# Substitutions in a minibinder against a META domain-containing protein

The target is a META domain-containing protein from Alphaproteobacteria.

Target sequence: MQEGEWKVVSLGGQNVVTGSPATLLFSEDGQVSGNASCNRLVASYTVRGSEISITPGGTTMMMCPPELMEQEQKMMGLLQAVDTYRIDESGALVLGREAGKQIIARR

Starting binder sequence: GLFFYEFSGSMTKKEVREFVRELRKDGFEVFREDGALAVTASFKEAYYVLRLLRKYAKEVVLLFDFKNNTLYIPDEMLKEQ

The two are predicted to dock like this:
Amino acid sequence: MQEGEWKVVSLGGQNVVTGSPATLLFSEDGQVSGNASCNRLVASYTVRGSEISITPGGTTMMMCPPELMEQEQKMMGLLQAVDTYRIDESGALVLGREAGKQIIARR
Amino acid sequence: GLFFYEFSGSMTKKEVREFVRELRKDGFEVFREDGALAVTASFKEAYYVLRLLRKYAKEVVLLFDFKNNTLYIPDEMLKEQ
């Protein structure tokens, strides 16, 4: 999970917008950072086994095209709600248990 | 600093008062904090506040704090014409 930047490809069972800049980077010091689809994000995270908790700290606030702002709201909501993580057989990061409420990212 | 406030326009004192009055009418708490106006808002509500501010300022990048649900509007946006 902590090696390299994860490019977000799916949010809540839907593909990200074409050209989406959404990313996540998990550091060893318990910080996650990246692009929340429009604005830059910093957050903290904790992991115990397969359990994860992500707590947003701050974002920038600027305007983007509406589809990216809508995607950002969805991404931020899912980040706060996910409670598990795994790396699947394809090497993808899967955050969350329920298929309609997951974040899926690749590196 | 780690916070970047981009500001390409200016607001008159009358415009600032109207902006604050409008926010308070819509139910937002607005107060002064260390070099900024602060608006208590959820992340979703912060977009509404940003859109309202864009009536007065074109190139605005603000900072949102999830811990306190607070959007910060730097005092540099309050400088006169």
């Amino acid at each position: 999970m902590q090696e390299g930047e994860w490019k977000v490809v799916s949010l809540g069972g839907q593909n990200v917008v074409t050209g989406s800049p959404a990313t996540l980077l998990f550091s060893e010091d318990g910080q996650v950072s990246g692009n929340a689809s429009c604005n830059r994000l910093v957050a903290s995270y904790t992991v115990r086994g397969s359990e994860i908790s992500i707590t947003p700290g701050g974002t920038t606030m600027m305007m983007c095209p509406p589809e990216l702002m809508e995607q950002e709201q969805k991404m931020m909501g899912l980040l706060q709600a996910v409670d598990t993580y795994r790396i699947d057989e394809s090497g993808a990061l899967v955050l969350g248990r329920e298929a309609g409420k997951q974040i899926i990212a690749r590196r | 600093g780690l916070f970047f406030y981009e500001f390409s326009g200016s607001m008159t004192k009358k415009e600032v008062r109207e902006f604050v009055r409008e926010l308070r009418k819509d139910g937002f708490e607005v107060f002064r904090e260390d070099g900024a106006l602060a608006v208590t808002a959820s992340f979703k509500e912060a977009y509404y506040v940003l859109r309202l501010l864009r009536k007065y300022a074109k190139e605005v990048v603000l900072l949102f704090d999830f811990k306190n649900n607070t959007l910060y509007i730097p005092d540099e946006m309050l400088k006169e014409q």

Every structure and binding outcome here comes from computation, not measurement.

## L62W/D65N

Is the L62W/D65N variant predicted to strengthen or weaken binding?

Prediction: Weaken it. Binder position 62, in strand 3, keeps its backbone hydrogen bond to target Met61, while Asn65 only grazes the target. Binder Ala46 and Val61 lose contact with target Met61 and Met62, respectively, perhaps displaced by the bulky tryptophan.

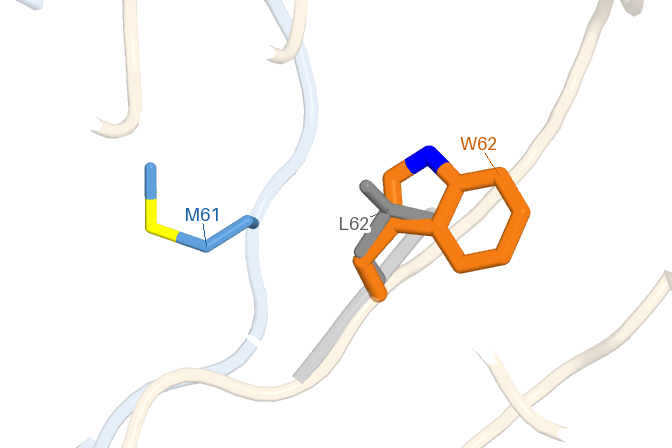
L62W beside target Met61, with the old side chain gray, the new one orange and the target blue. In every panel, a dashed line is a polar contact in that particular model; a bond that most other predictions lack is treated as absent in the text.

## F66Y

Is F66Y an improvement or a regression over the template, the best design so far?

Prediction: A regression. The binder's loop residue Phe66 lies against target Pro56, Gly57, Gly58, Thr59 and Met76. Tyrosine keeps the backbone bond to Gly57 but packs only against Pro56 and Met76, suggesting that its hydroxyl shifts the ring.

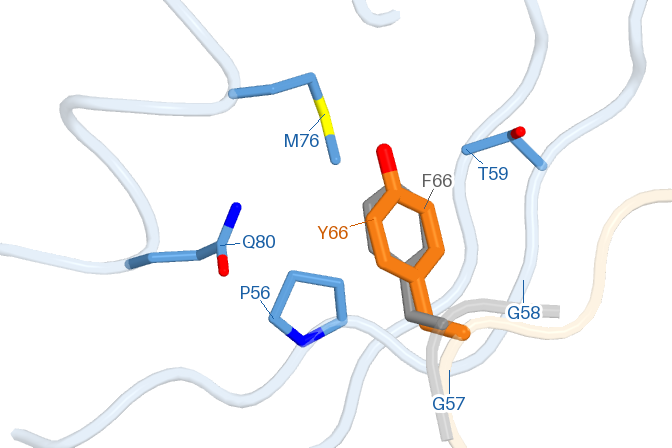
F66Y with target Pro56 to Thr59, Met76 and Gln80.

## F66Q

What's the binding verdict on F66Q?

Prediction: Unfavorable, with weaker binding. The backbone bond survives, but packing shrinks to target Pro56 alone. A flexible, polar side chain probably cannot replace the ring's broad nonpolar face.

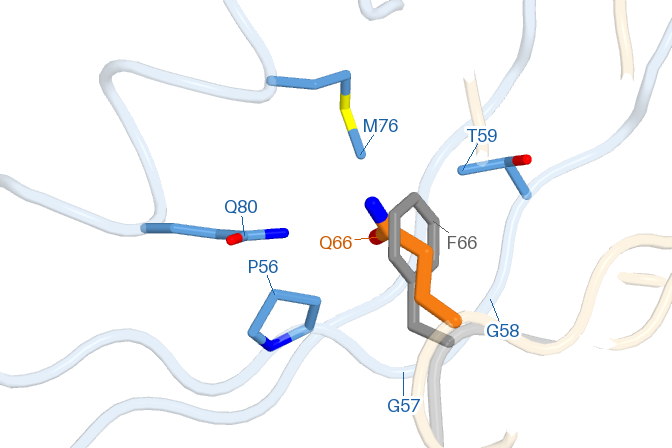
F66Q with target Pro56 to Thr59, Met76 and Gln80.

## D65V/F66L

Does D65V/F66L weaken or strengthen binding?

Prediction: It weakens it greatly. Binder Asp65 only brushes target Gly57 in the template, so losing the well-packed Phe66 is the likelier cause. The variant has no reliable bound structure to confirm this.

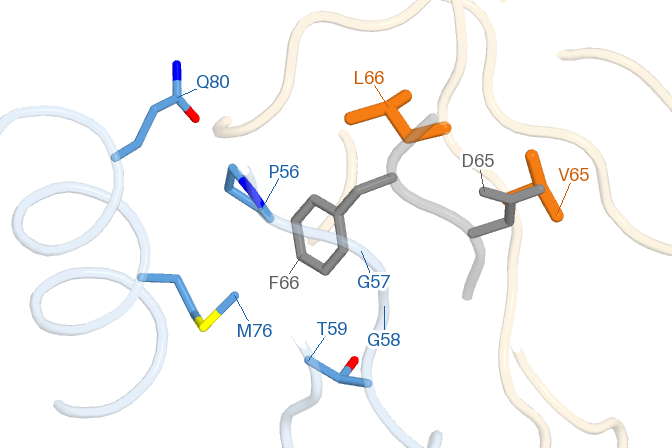
D65V/F66L with target Pro56 to Thr59, Met76 and Gln80.

## K67L/L71I

Is K67L/L71I expected to tighten or loosen binding?

Prediction: Loosen it. Binder loop position 67 skims target Gly57 either way. In strand 4, Leu71 rests on target Met61, a contact that the differently branched isoleucine loses. That loss may outweigh new contacts from binder Leu2 and Tyr47 to target Val42 and Asn39.

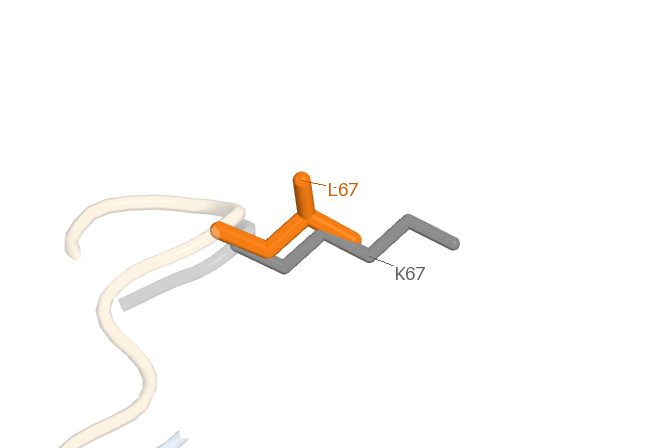
K67L, with no target residue near enough to draw.

## E6D/A46S

For binding, is E6D/A46S a step forward or back?

Prediction: A step forward, and this variant becomes the template. Binder loop position 6 has no lasting target contact, and Ser46 in helix 2 meets target Met61 as alanine does. The contacts neither explain the gain nor assign it to one substitution.

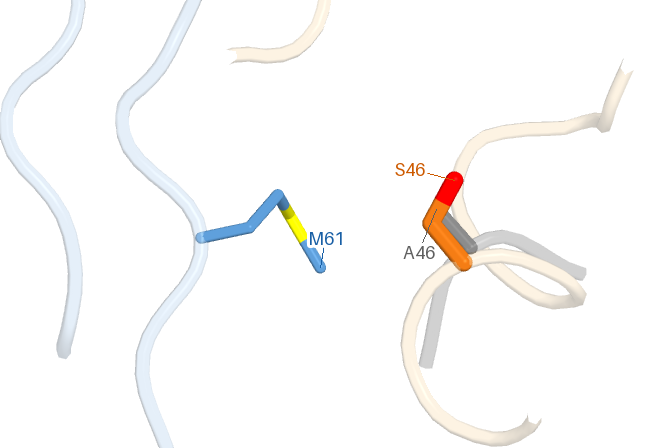
A46S beside target Met61.

## F43L/L62V

What's the verdict on F43L/L62V?

Prediction: Unfavorable, with much weaker binding. Phe43 in binder helix 2 spans target Thr59, Met61, Glu72, Gln73 and Met76, whereas leucine reaches only the methionines. Binder Val62 keeps the backbone bond to target Met61 and adds packing there. The missing ring is a plausible cause, though the substitutions are not separated.

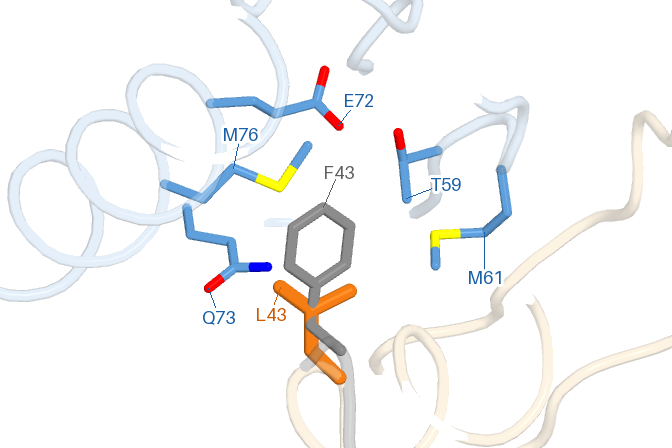
F43L with target Thr59, Met61, Glu72, Gln73 and Met76.

## L62G

Does L62G weaken or strengthen binding?

Prediction: It strengthens it, and Gly62 joins the template. The hydrogen bond to target Met61 needs no side chain and persists. Binder Leu50 gains packing on that methionine, while Arg51 and Val61 lose theirs on target Met63 and Thr60. Removing bulk may let the helix settle against Met61.

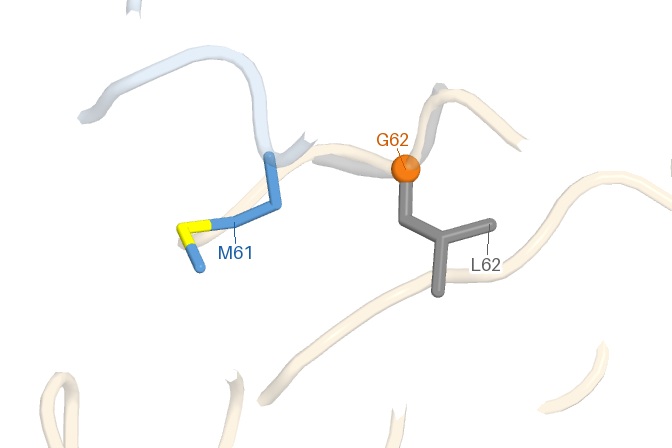
L62G beside target Met61.

## S46E/K67H

Is S46E/K67H predicted to strengthen or weaken binding?

Prediction: Weaken it sharply, leaving no dependable model of the complex. In the template, Ser46 lightly touches target Met61, as Lys67 does target Gly57. A longer, charged glutamate may fit poorly beside the nonpolar methionine, although the histidine could contribute.

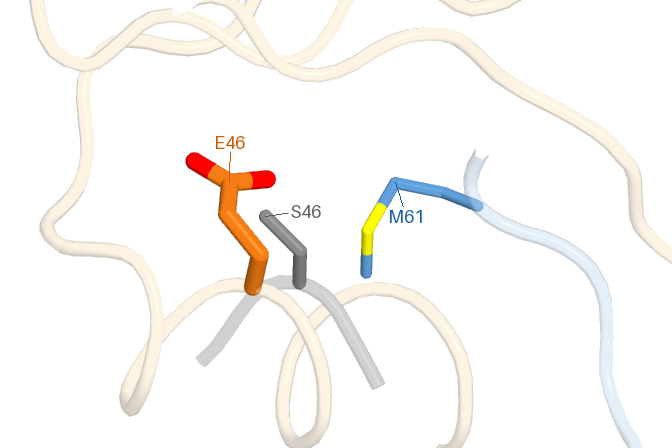
S46E beside target Met61.

## S42T/Y48E

Is S42T/Y48E an improvement or a regression over the template?

Prediction: Neither; it performs on par and is not kept. Binder positions 42, in a loop, and 48, in helix 2, make no stable target contact before or after, which may be why even a new charge is tolerated.

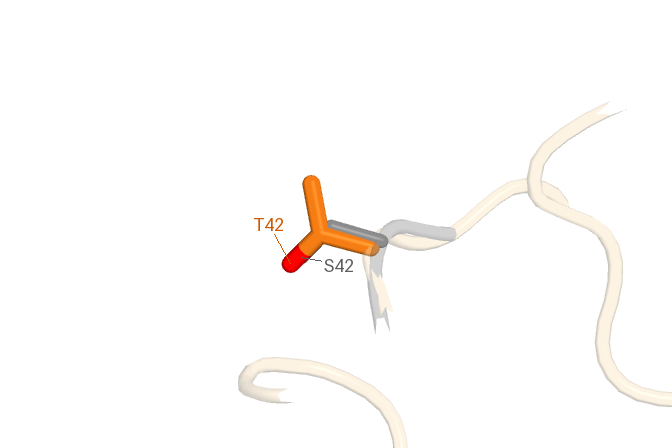
S42T, with no target residue near enough to draw.

## L63T/F66Y

What's the binding verdict on L63T/F66Y?

Prediction: Indifferent, so the template stands. In binder strand 3, Thr63 trades leucine's packing on target Thr60 for glancing contacts. Tyr66 covers target Pro56, Gly57 and Met76, still less than phenylalanine does. Since F66Y alone scores as a setback on the starting design, its cost seems to depend on the surrounding sequence.

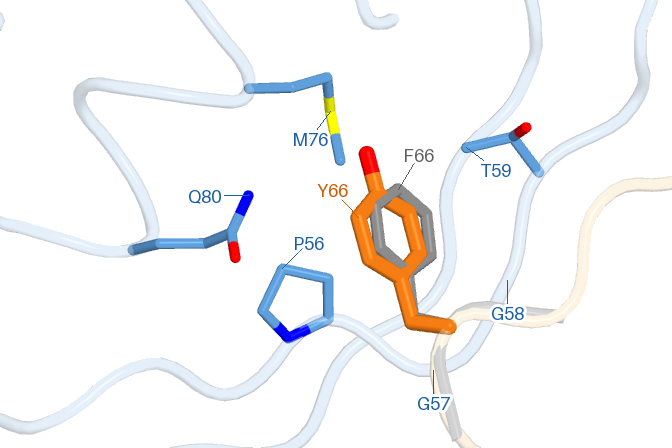
F66Y with target Pro56 to Thr59, Met76 and Gln80.

## L63M/F66R

Does L63M/F66R weaken or strengthen binding?

Prediction: It weakens it severely, and the binder cannot be placed with confidence. Methionine preserves the nonpolar character of binder Leu63, which sits on target Thr60. Arginine seems the harsher change, bringing charge to where the ring meets target Pro56 and Met76.

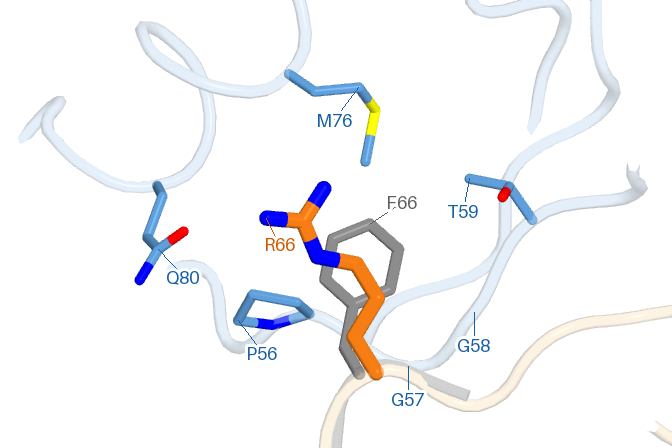
F66R with target Pro56 to Thr59, Met76 and Gln80.

## K44S/L71W

Is K44S/L71W expected to raise or lower affinity?

Prediction: Lower it greatly. Lys44 in binder helix 2 leans on target Gln73, which the short serine hardly reaches. Binder Trp71 still contacts target Met61 but may crowd it. Either could be responsible, and renewed packing of binder Arg51 on target Met63 does not compensate.

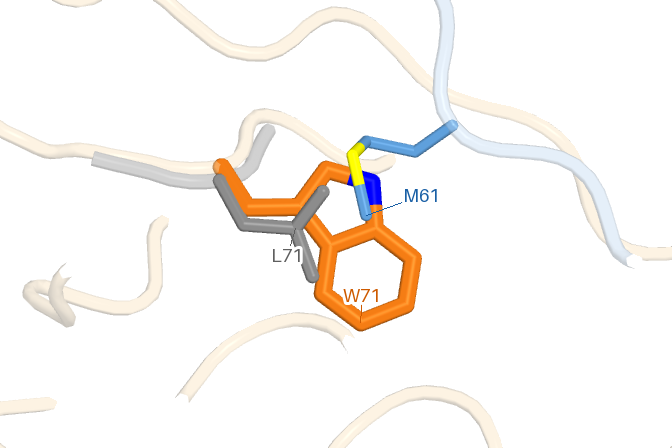
L71W beside target Met61.

## N68K

Does N68K bind better or worse than the template?

Prediction: About the same, and it is not adopted. Neither asparagine nor lysine at this binder loop position steadily engages the target, so the added charge probably finds no partner.

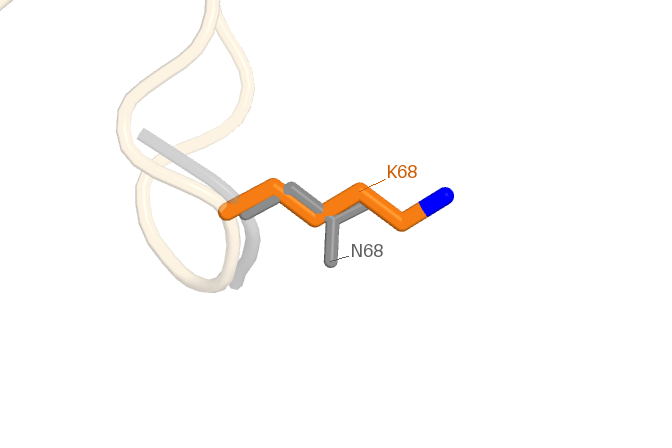
N68K, with no target residue near enough to draw.

## R51L

What's the verdict on R51L?

Prediction: No real change in binding, so Arg51 stays. In binder helix 2, leucine turns arginine's faint contact with target Met63 into nonpolar packing. The chemistry looks suitable, but an added contact need not bring a net gain.

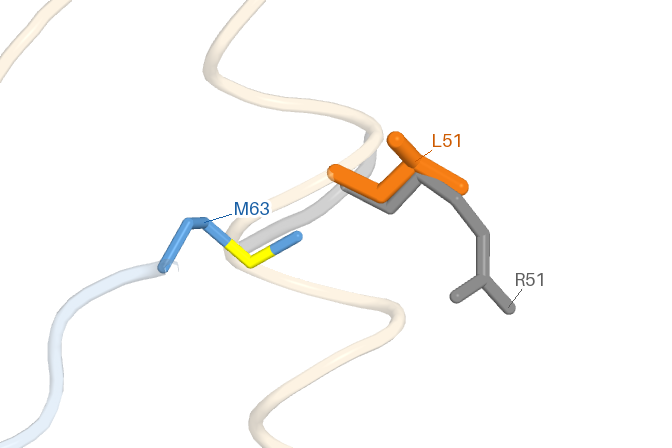
R51L beside target Met63.

## G35D

Does G35D weaken or strengthen binding?

Prediction: Neither; it holds steady, and the template is unchanged. This binder loop position forms no persistent target contact with either residue, and apparently does not need glycine's flexibility.

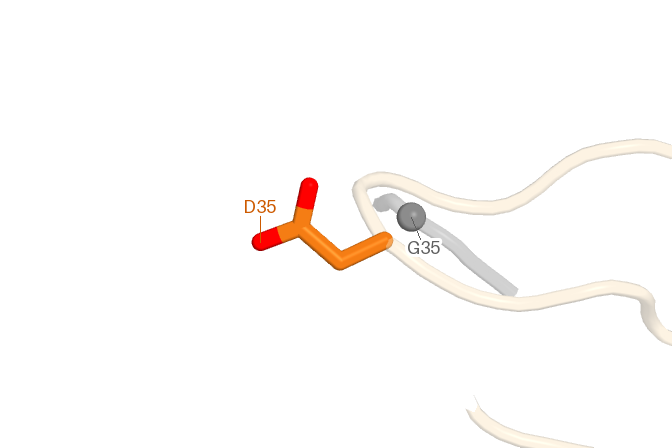
G35D, with no target residue near enough to draw.

## F66L/L71E

Is F66L/L71E predicted to strengthen or weaken binding?

Prediction: Weaken it greatly, with no trustworthy bound arrangement. The binder loses the ring that covers target Pro56 to Thr59 and gains a charge where Leu71 meets target Met61. Both plausibly hurt, but neither is tested alone.

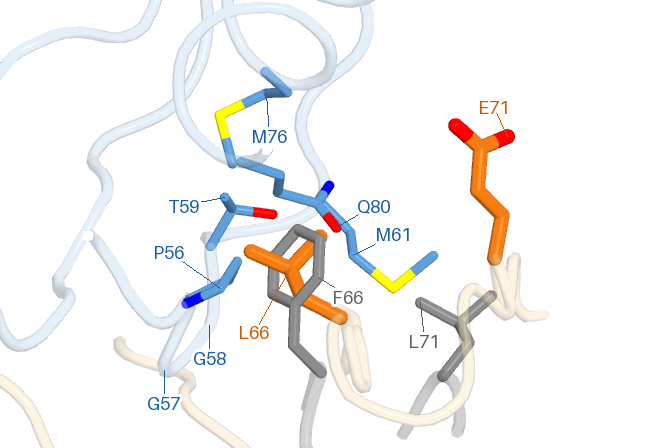
F66L/L71E with target Pro56 to Thr59, Met61, Met76 and Gln80.

## E6D/A46S/L62G

The best design overall carries E6D/A46S/L62G. It is predicted to bind far better than the start, with a confidently modelled interface.

Final sequence: GLFFYDFSGSMTKKEVREFVRELRKDGFEVFREDGALAVTASFKESYYVLRLLRKYAKEVVGLFDFKNNTLYIPDEMLKEQ

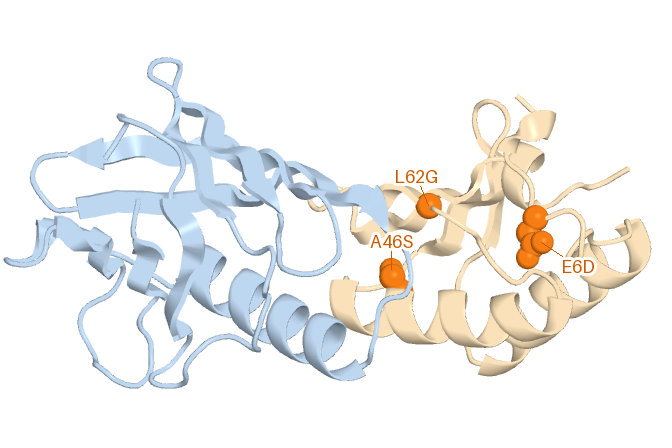
The final complex, with the target pale blue, the binder pale orange and the changed side chains as orange spheres.

## What this target wants from a binder

The predictions favor a binder that pairs with the target's strand, with backbone hydrogen bonds from binder Gly62, Phe64 and Phe66 to target Met61, Thr59 and Gly57, respectively. Target Met61 is the hub, surrounded by the binder's aromatic and aliphatic Phe43, Tyr47, Leu50, Phe64 and Leu71.

Phenylalanine is favored at binder positions 43 and 66, where each ring bridges the target's strand and its helical Met76. The best design also retains Tyr47's hydrogen bond to target Glu72, and the packing of Lys44, Arg54 and Leu63 against target Gln73, Met63 and Thr60.

Small residues appear to suit binder positions 62 and 46, though only the benefit of Gly62 is isolated. The tested changes at 35, 42, 48, 51 and 68 matter little. The predictions argue against removing the ring at 43 or 66, reshaping Leu71, shortening Lys44, or placing a negative charge beside target Met61, with the caution that most of this evidence comes from paired substitutions.